# Redesigning a minibinder against a winged helix-turn-helix regulator

The target was a winged helix-turn-helix transcriptional regulator from a Rhodospirillaceae bacterium.

Target sequence: MDLHAFENCTCFNLRKATRALTQIYDDALRPVGLRANQVAILTIAKAMGPIGMSELASALVMDRTTLTRNLKPLHEAGYLDSQPGEDKRRRVIALTSKGRRILAEAEPLWKETQTRIADNLGHTRWTRLLGDLSHVTQLA

Starting minibinder: DAKKLRKRALKSFKKLIKKAKDEGLDEERASIFFLMIHNQVRQIKRKHKRKGGSLDELRAALRKVRRRLRKMIRRFLQ

Predicted complex (target, then binder):
Amino acid sequence: MDLHAFENCTCFNLRKATRALTQIYDDALRPVGLRANQVAILTIAKAMGPIGMSELASALVMDRTTLTRNLKPLHEAGYLDSQPGEDKRRRVIALTSKGRRILAEAEPLWKETQTRIADNLGHTRWTRLLGDLSHVTQLA
Amino acid sequence: DAKKLRKRALKSFKKLIKKAKDEGLDEERASIFFLMIHNQVRQIKRKHKRKGGSLDELRAALRKVRRRLRKMIRRFLQ
């Protein structure tokens, strides 16, 4: 594998950008004890819950095993509730009152971080980046 | 064939979400639904290609996605 050609690897570049952004958001969220990925899970669960495991994983672009692992600390903290759905063989996930409160505490920290990133990139570039990432996500 | 079936199903799911938007579903939830159905169809495609399942199994899986999507949408339009 030639290093010069690899420098343009789409996957490698996205992983670097993801790691860098994750550090920025995780640092900003430290006062509430949440990581960036946990805020994402709680946000989607709030918006879409009660929601099944398969549907939540699909909404997060996450495989089932990864989602299960990431849900464990959120259940242990009391932010999520799991119960049988209408189909008793399926579990549904919903945000608890405690989960709603911690997400509300996270929101201003997240918004401040979002604003800083958008201002640094400029509105036009930021909007284009989000659109391009959406297109890349749908390539799979 | 399987590809045509999946494409037709995905188009149908998108139409359901668009109709829900016309009936008052917010843009943010609609965006989540679009991403969700795209990934569910992709997962069904991968499983079907890997296991060599029948078209009937594919239809059943896609019908299940449609049914659950309609239930979820209805909950937010009540």

The structures here were computed, not measured, so read every effect on binding as a prediction.

1. I37V was worth a look because it didn't move predicted binding. Position 37 lay in the binder's second helix, and neither isoleucine nor the smaller valine made lasting contact with the target. Trimming one carbon from this hydrophobic side chain apparently took nothing from the interface. The starting design was kept.

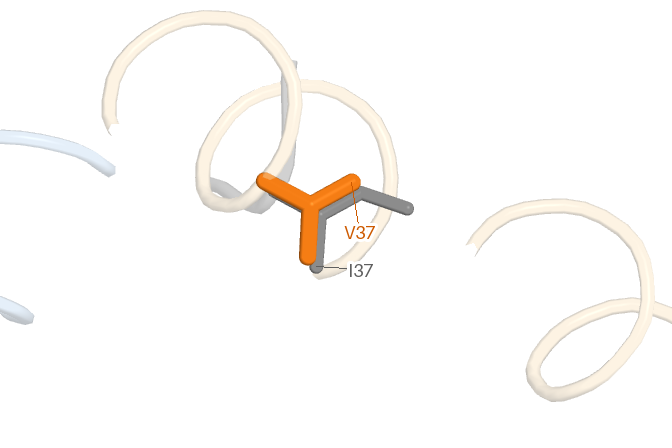
Binder substitution I37V, with the old side chain in gray and the new one in orange; target residues, blue when shown, are too distant to be drawn. In every panel, a dashed line is a polar contact in that particular model; only those that persist from model to model count as bonds in the text.

2. Under M72L, predicted binding was worse. In the binder's third helix, M72 had rested against the target's I51, whereas leucine found no steady partner. Both side chains are hydrophobic, but leucine is shorter and branched, so it probably lacked the reach to meet I51. A new contact between binder R75 and target P50 did not make up the difference, and methionine stayed.

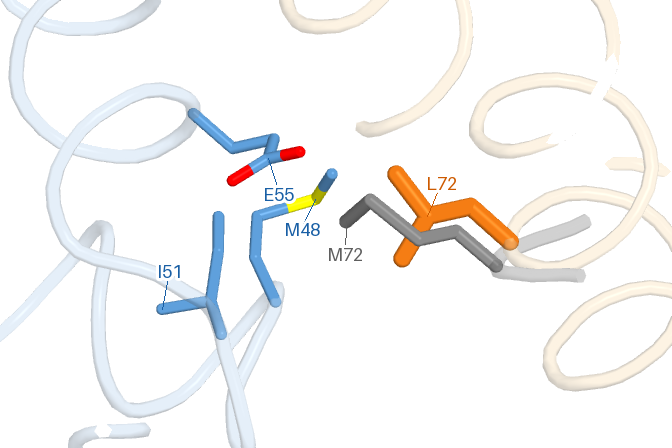
Binder substitution M72L beside target residues M48, I51 and E55.

3. The modeled interface after Q40H was plausibly less stable. Q40, in the binder's second helix, had only grazed the target's E55 and S58. Histidine settled against target S54 and E55, and binder N39 gained a contact with target V61. These added contacts did not explain the decline, a reminder that touching more of the target need not improve a design. The substitution was dropped.

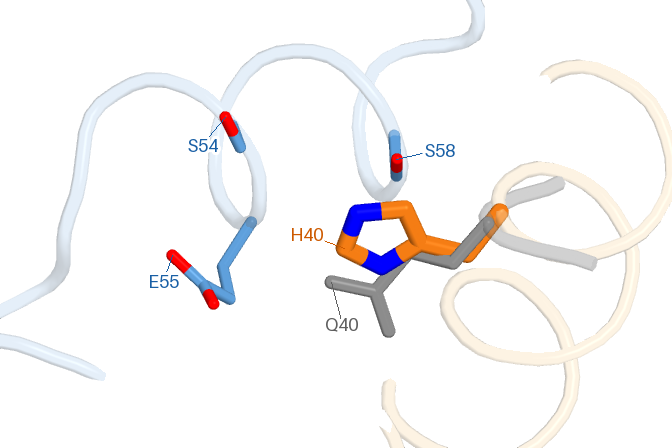
Binder substitution Q40H with target residues S54, E55 and S58.

4. What happened to predicted binding with R75W was that it went down sharply. From the binder's third helix, R75 had hydrogen-bonded to the target backbone at M48, G49 and P50, where a helix gives way to a loop. Arginine suits such a site because its flexible chain ends in several hydrogen-bond donors that can meet exposed carbonyl oxygens. Bulky tryptophan, with only a ring NH to offer, probably could not do the same job. The mutant could not be placed reliably on the target, and R75 was retained.

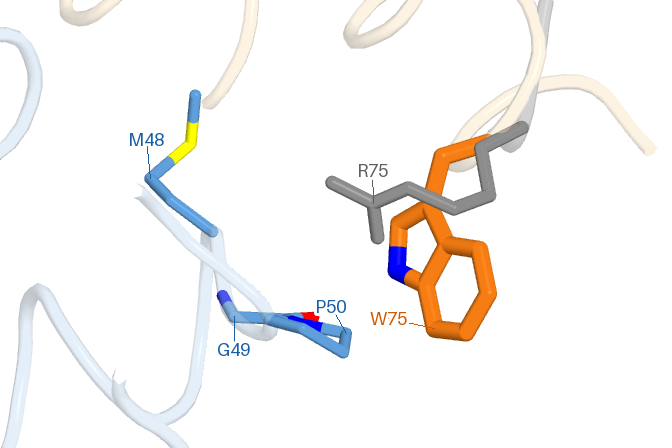
Binder substitution R75W, overlaid on the earlier design's pose, with target residues M48, G49 and P50.

5. K71L deserved a look because it left predicted binding about where it was. The lysine, in the binder's third helix, had formed a salt bridge with the target's E86. Leucine gave that up and made no regular contact of its own, while binder M36 picked up one with target S58. The bridge may have been worth little, as is common for charge pairs exposed to water. The starting sequence remained the best design so far.

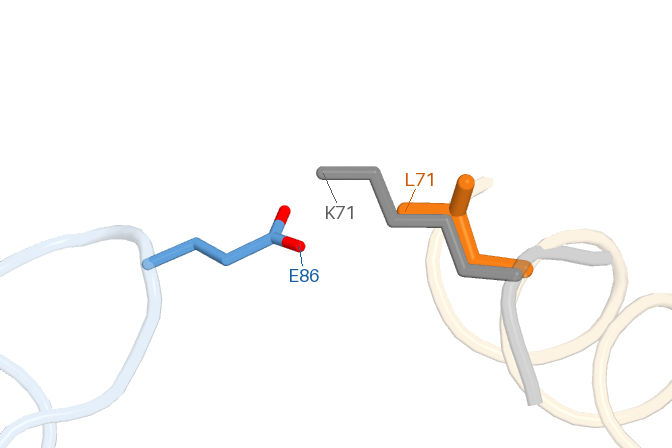
Binder substitution K71L near target residue E86.

6. Under L35T and F76L together, predicted binding was better. In the binder's second helix, L35 had leaned on the target's V61, and the smaller, more polar threonine only brushed target S58, A59 and V61. In the third helix, leucine kept the contact that F76 had made with target M48. Elsewhere, binder R29 gained packing against target A47, binder M72 against target M48, and binder R75 against target P50. Smaller side chains may have let the binder sit more snugly on this stretch, though neither substitution was tried alone and the credit could not be divided. Both were carried forward in the best design so far.

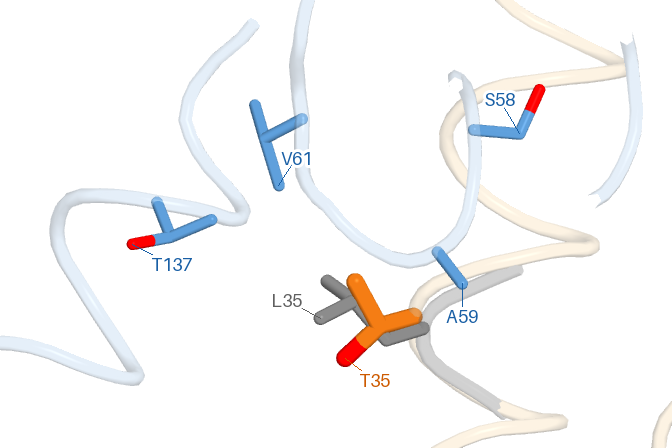
Binder substitution L35T among target residues S58, A59, V61 and T137.

7. After H38R and K64R, the modeled interface was plausibly as stable as before. At position 38 in the binder's second helix, arginine did what histidine had done, lying against the target's Q138 and hydrogen-bonding to its backbone. Either side chain can donate a hydrogen bond, which may be why the swap was tolerated. Position 64, in the binder's third helix, had no lasting target contact as lysine or arginine. Neither substitution was kept.

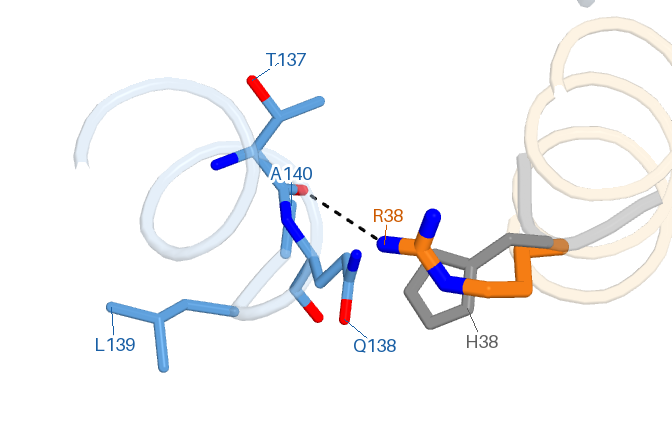
Binder substitution H38R beside target residues T137, Q138, L139 and A140.

8. With N39H, predicted binding went up. N39, in the binder's second helix, had touched the target's S58 and V61 and hydrogen-bonded to the backbone of that serine. Histidine kept both packing partners but bonded to the serine side chain instead. Its ring offers a broad, flat face along with polar nitrogens, which plausibly suited a spot where a hydroxyl group sits beside a hydrophobic valine. N39H joined L35T and F76L in the best design so far.

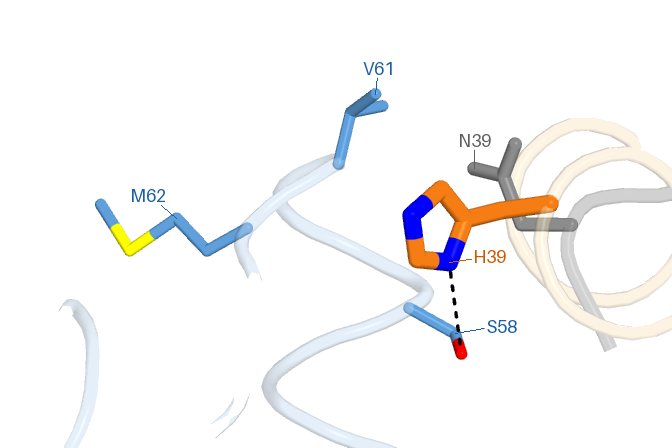
Binder substitution N39H with target residues S58, V61 and M62.

9. R68S was worth a look because binding was predicted to hold steady. R68, in the binder's third helix, had mixed surroundings: it formed a salt bridge with the target's E55 but also lay against the target's R90, another positive charge. Serine made just a hydrogen bond to target E55, and binder M72 lost its contact with target I51. Relief from charge repulsion may have roughly offset the lost bridge and packing. The arginine stayed.

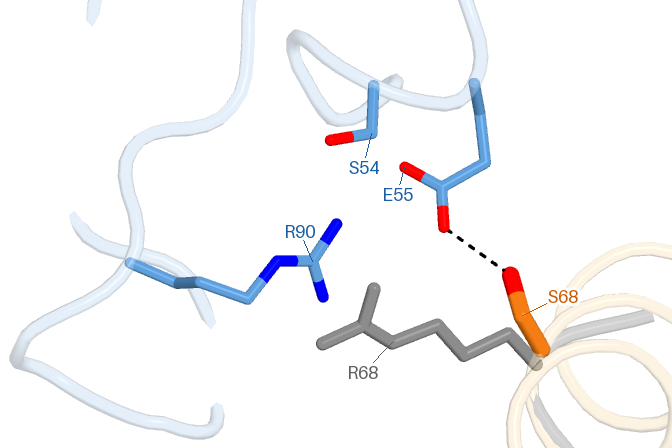
Binder substitution R68S near target residues S54, E55 and R90.

10. Under F33W and H39Q, both in the binder's second helix, predicted binding was far worse. Tryptophan still met the target's M48, as phenylalanine had. Glutamine still touched target S58 and V61 but lacked histidine's hydrogen bond to the serine. The effects also spread: binder R29 came off target M48, binder H38 came off target Q138, and binder R42 lost a hydrogen bond to the backbone of target T137. In return, binder M36 reached target M48, and binder Q40 hydrogen-bonded to target S54. The larger ring, the missing bond to the serine or both may have shifted the helix into a poorer fit. The pair was discarded.

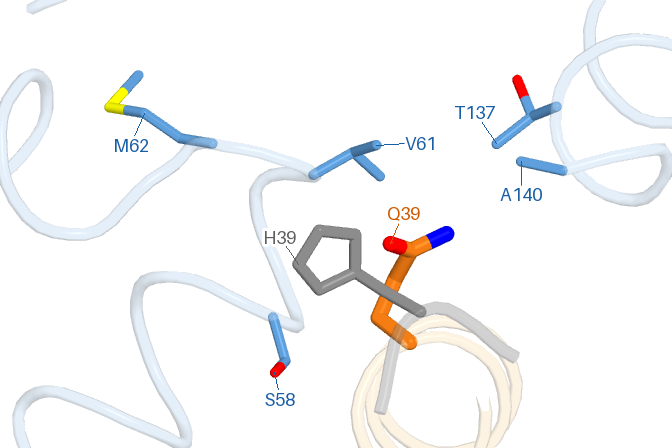
Binder substitution H39Q among target residues S58, V61, M62, T137 and A140.

11. The computed interface after R68S and K71R was plausibly no more or less stable. In the binder's third helix, serine again replaced the salt bridge to target E55 with a hydrogen bond. Binder K71 had only skimmed target E86 in the best design so far, and the arginine replacing it sat near the like-charged target R90. Binder H39 lost its hydrogen bond to target S58, and binder M72 again left target I51. The contacts did not explain why these losses cost so little. Neither substitution was adopted.

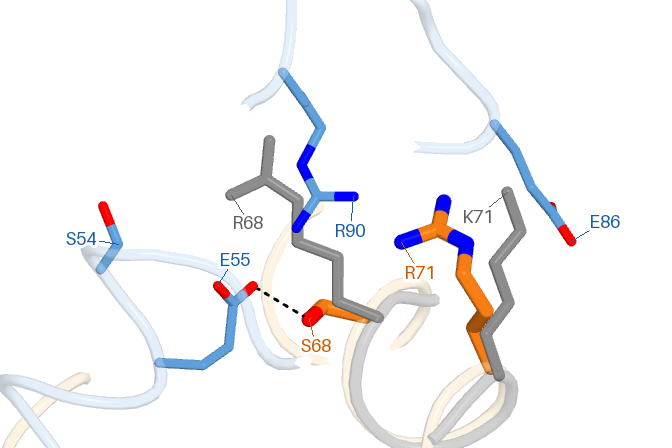
Binder substitutions R68S and K71R with target residues S54, E55, E86 and R90.

12. What happened to predicted binding with K71R alone was that it stayed put. With binder R68 still present, the new arginine turned the lysine's glancing contact with target E86 into a salt bridge. Gaining this bridge mattered as little as losing it had with K71L, which suggested that the pairing contributed little. K71 was retained.

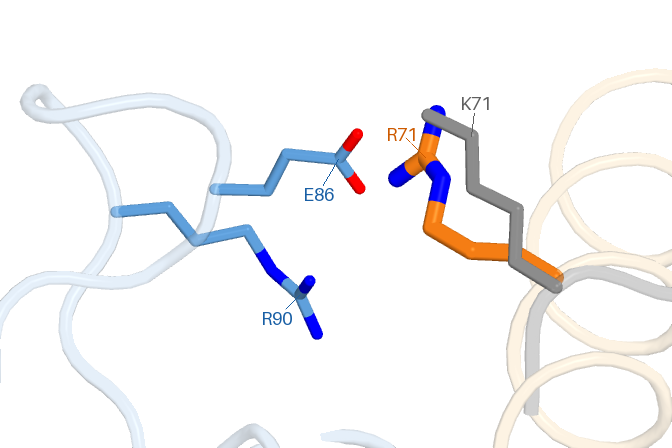
Binder substitution K71R beside target residues E86 and R90.

13. K49E merited a look because it didn't shift expected binding. It reversed a charge in the binder's second helix, but neither lysine nor glutamate engaged the target consistently. The position was presumably too far from the interface for its charge to count, and the best design so far was unchanged.

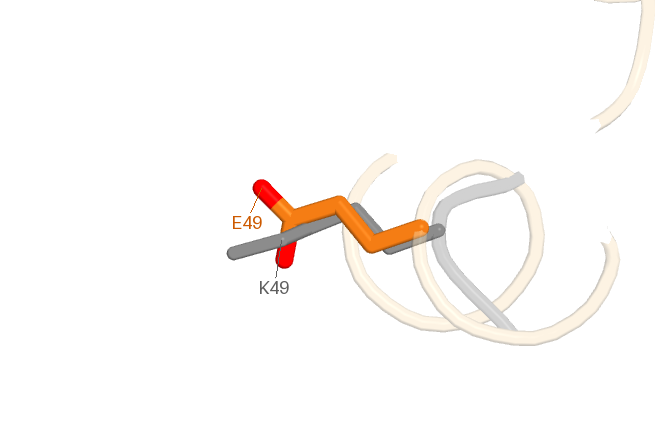
Binder substitution K49E, with no target residue near enough to be drawn.

14. Under R29Y and L76M, predicted binding was much worse. R29, in the binder's second helix, had hydrogen-bonded to the backbone of target A47 while lying against target A47 and M48. Binder L76 had met the same methionine from the third helix. The mutant had no dependable modeled position on the target, so its new contacts were unknown. A rigid tyrosine might struggle to copy arginine's mix of flexible packing and backbone bonding, but L76M could also have contributed. Both were dropped.

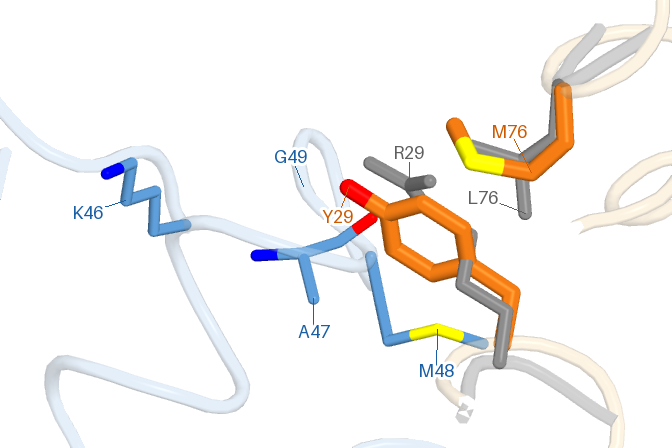
Binder substitutions R29Y and L76M, overlaid on the earlier design's pose, with target residues K46, A47, M48 and G49.

15. The modeled interface after F33Y and T35K was plausibly far less stable. In the binder's second helix, F33 had pressed against the target's M48, while T35 had lightly touched target S58, A59, V61 and T137. How the mutant sat on the target was too uncertain to describe. Tyrosine may have brought a hydroxyl into a hydrophobic contact, or lysine may have put a long, charged chain where it did not fit. Both mutants that enlarged F33 fared badly, though each carried another substitution. This pair was also left behind.

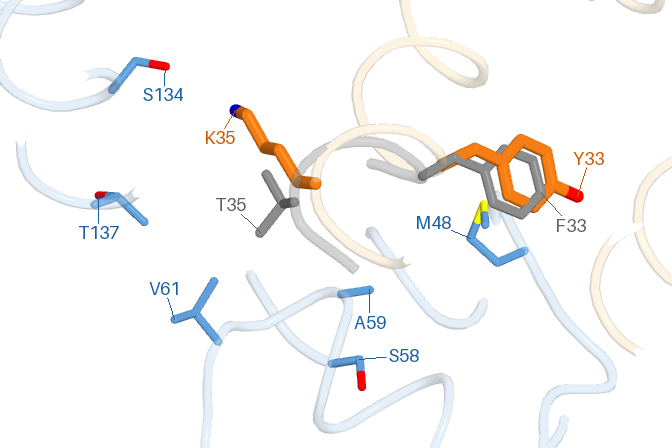
Binder substitutions F33Y and T35K with target residues M48, S58, A59, V61, S134 and T137.

16. With M72Y, predicted binding stayed level. From the binder's third helix, tyrosine kept methionine's contacts with target I51 and E55 and added a hydrogen bond to the backbone of target G52. Set beside the decline with leucine, this suggested that reach mattered more here than exact shape. The extra bond brought no clear benefit, so M72 stayed.

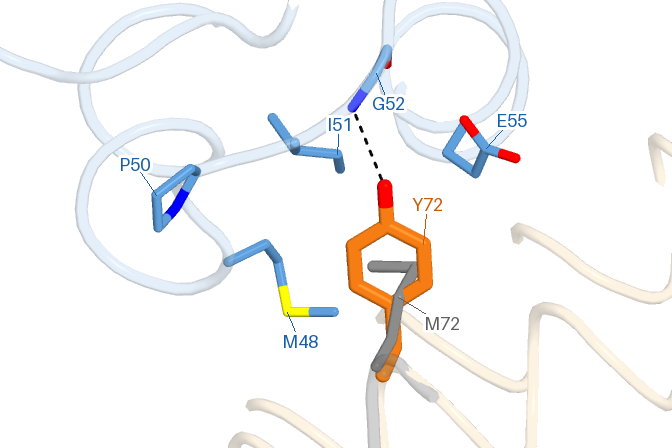
Binder substitution M72Y among target residues M48, P50, I51, G52 and E55.

17. K71N was worth a look because it made little difference to predicted binding. The short, neutral asparagine lost the lysine's faint contact with target E86 and found no replacement. Like leucine and arginine before it, it pointed to a tolerant position in the binder's third helix. It was not kept.

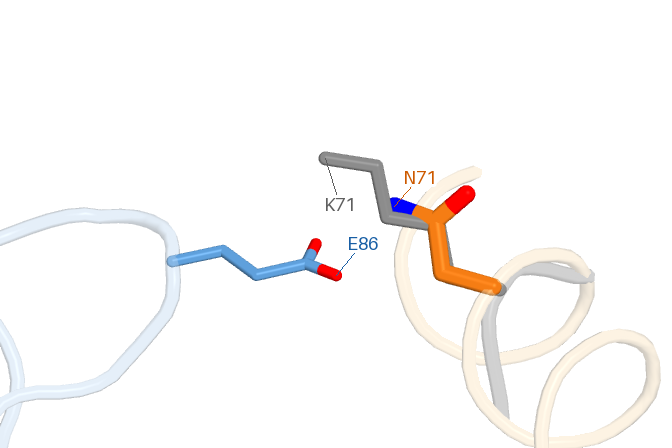
Binder substitution K71N near target residue E86.

The best design overall was mutant 8, carrying L35T, N39H and F76L. It was predicted to bind far better than the starting design, and its interface was modeled with confidence.

Final sequence: DAKKLRKRALKSFKKLIKKAKDEGLDEERASIFFTMIHHQVRQIKRKHKRKGGSLDELRAALRKVRRRLRKMIRRLLQ

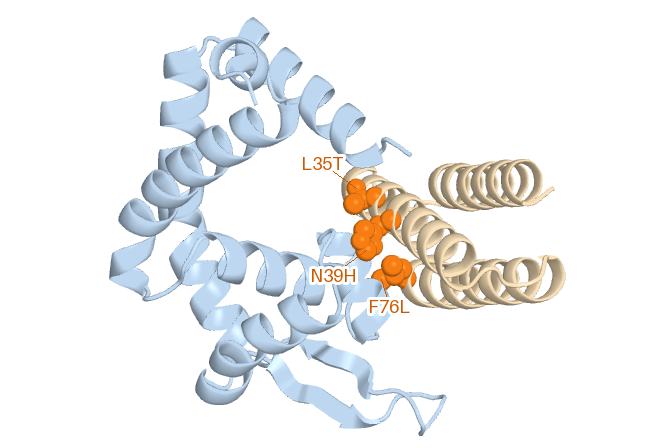
The whole final complex, with the target in pale blue, the binder in pale orange and the side chains changed by L35T, N39H and F76L as orange spheres.

The predictions favored a binder that surrounded the target's M48 with hydrophobic side chains, here I32, F33 and L76, and hydrogen-bonded to the neighboring target backbone through arginines at binder positions 29 and 75. At binder position 72, they favored enough length to reach target I51, which methionine and tyrosine both had. Around the target's S58, they favored histidine at binder position 39 for both packing and hydrogen bonding, with binder M36 and Q40 packed alongside. Binder H38 and R42 held the target's C-terminal end, and the smaller side chains at binder positions 35 and 76 helped as a pair.

The predictions went against R75W, M72L and Q40H, and strongly against the pairs that enlarged binder F33 or replaced binder R29. They were largely indifferent to the substitutions tried at binder positions 37, 49, 64, 68 and 71, even when salt bridges came or went. For this target, they favored well-fitted packing and well-placed hydrogen bonds over added bulk or extra charge pairs.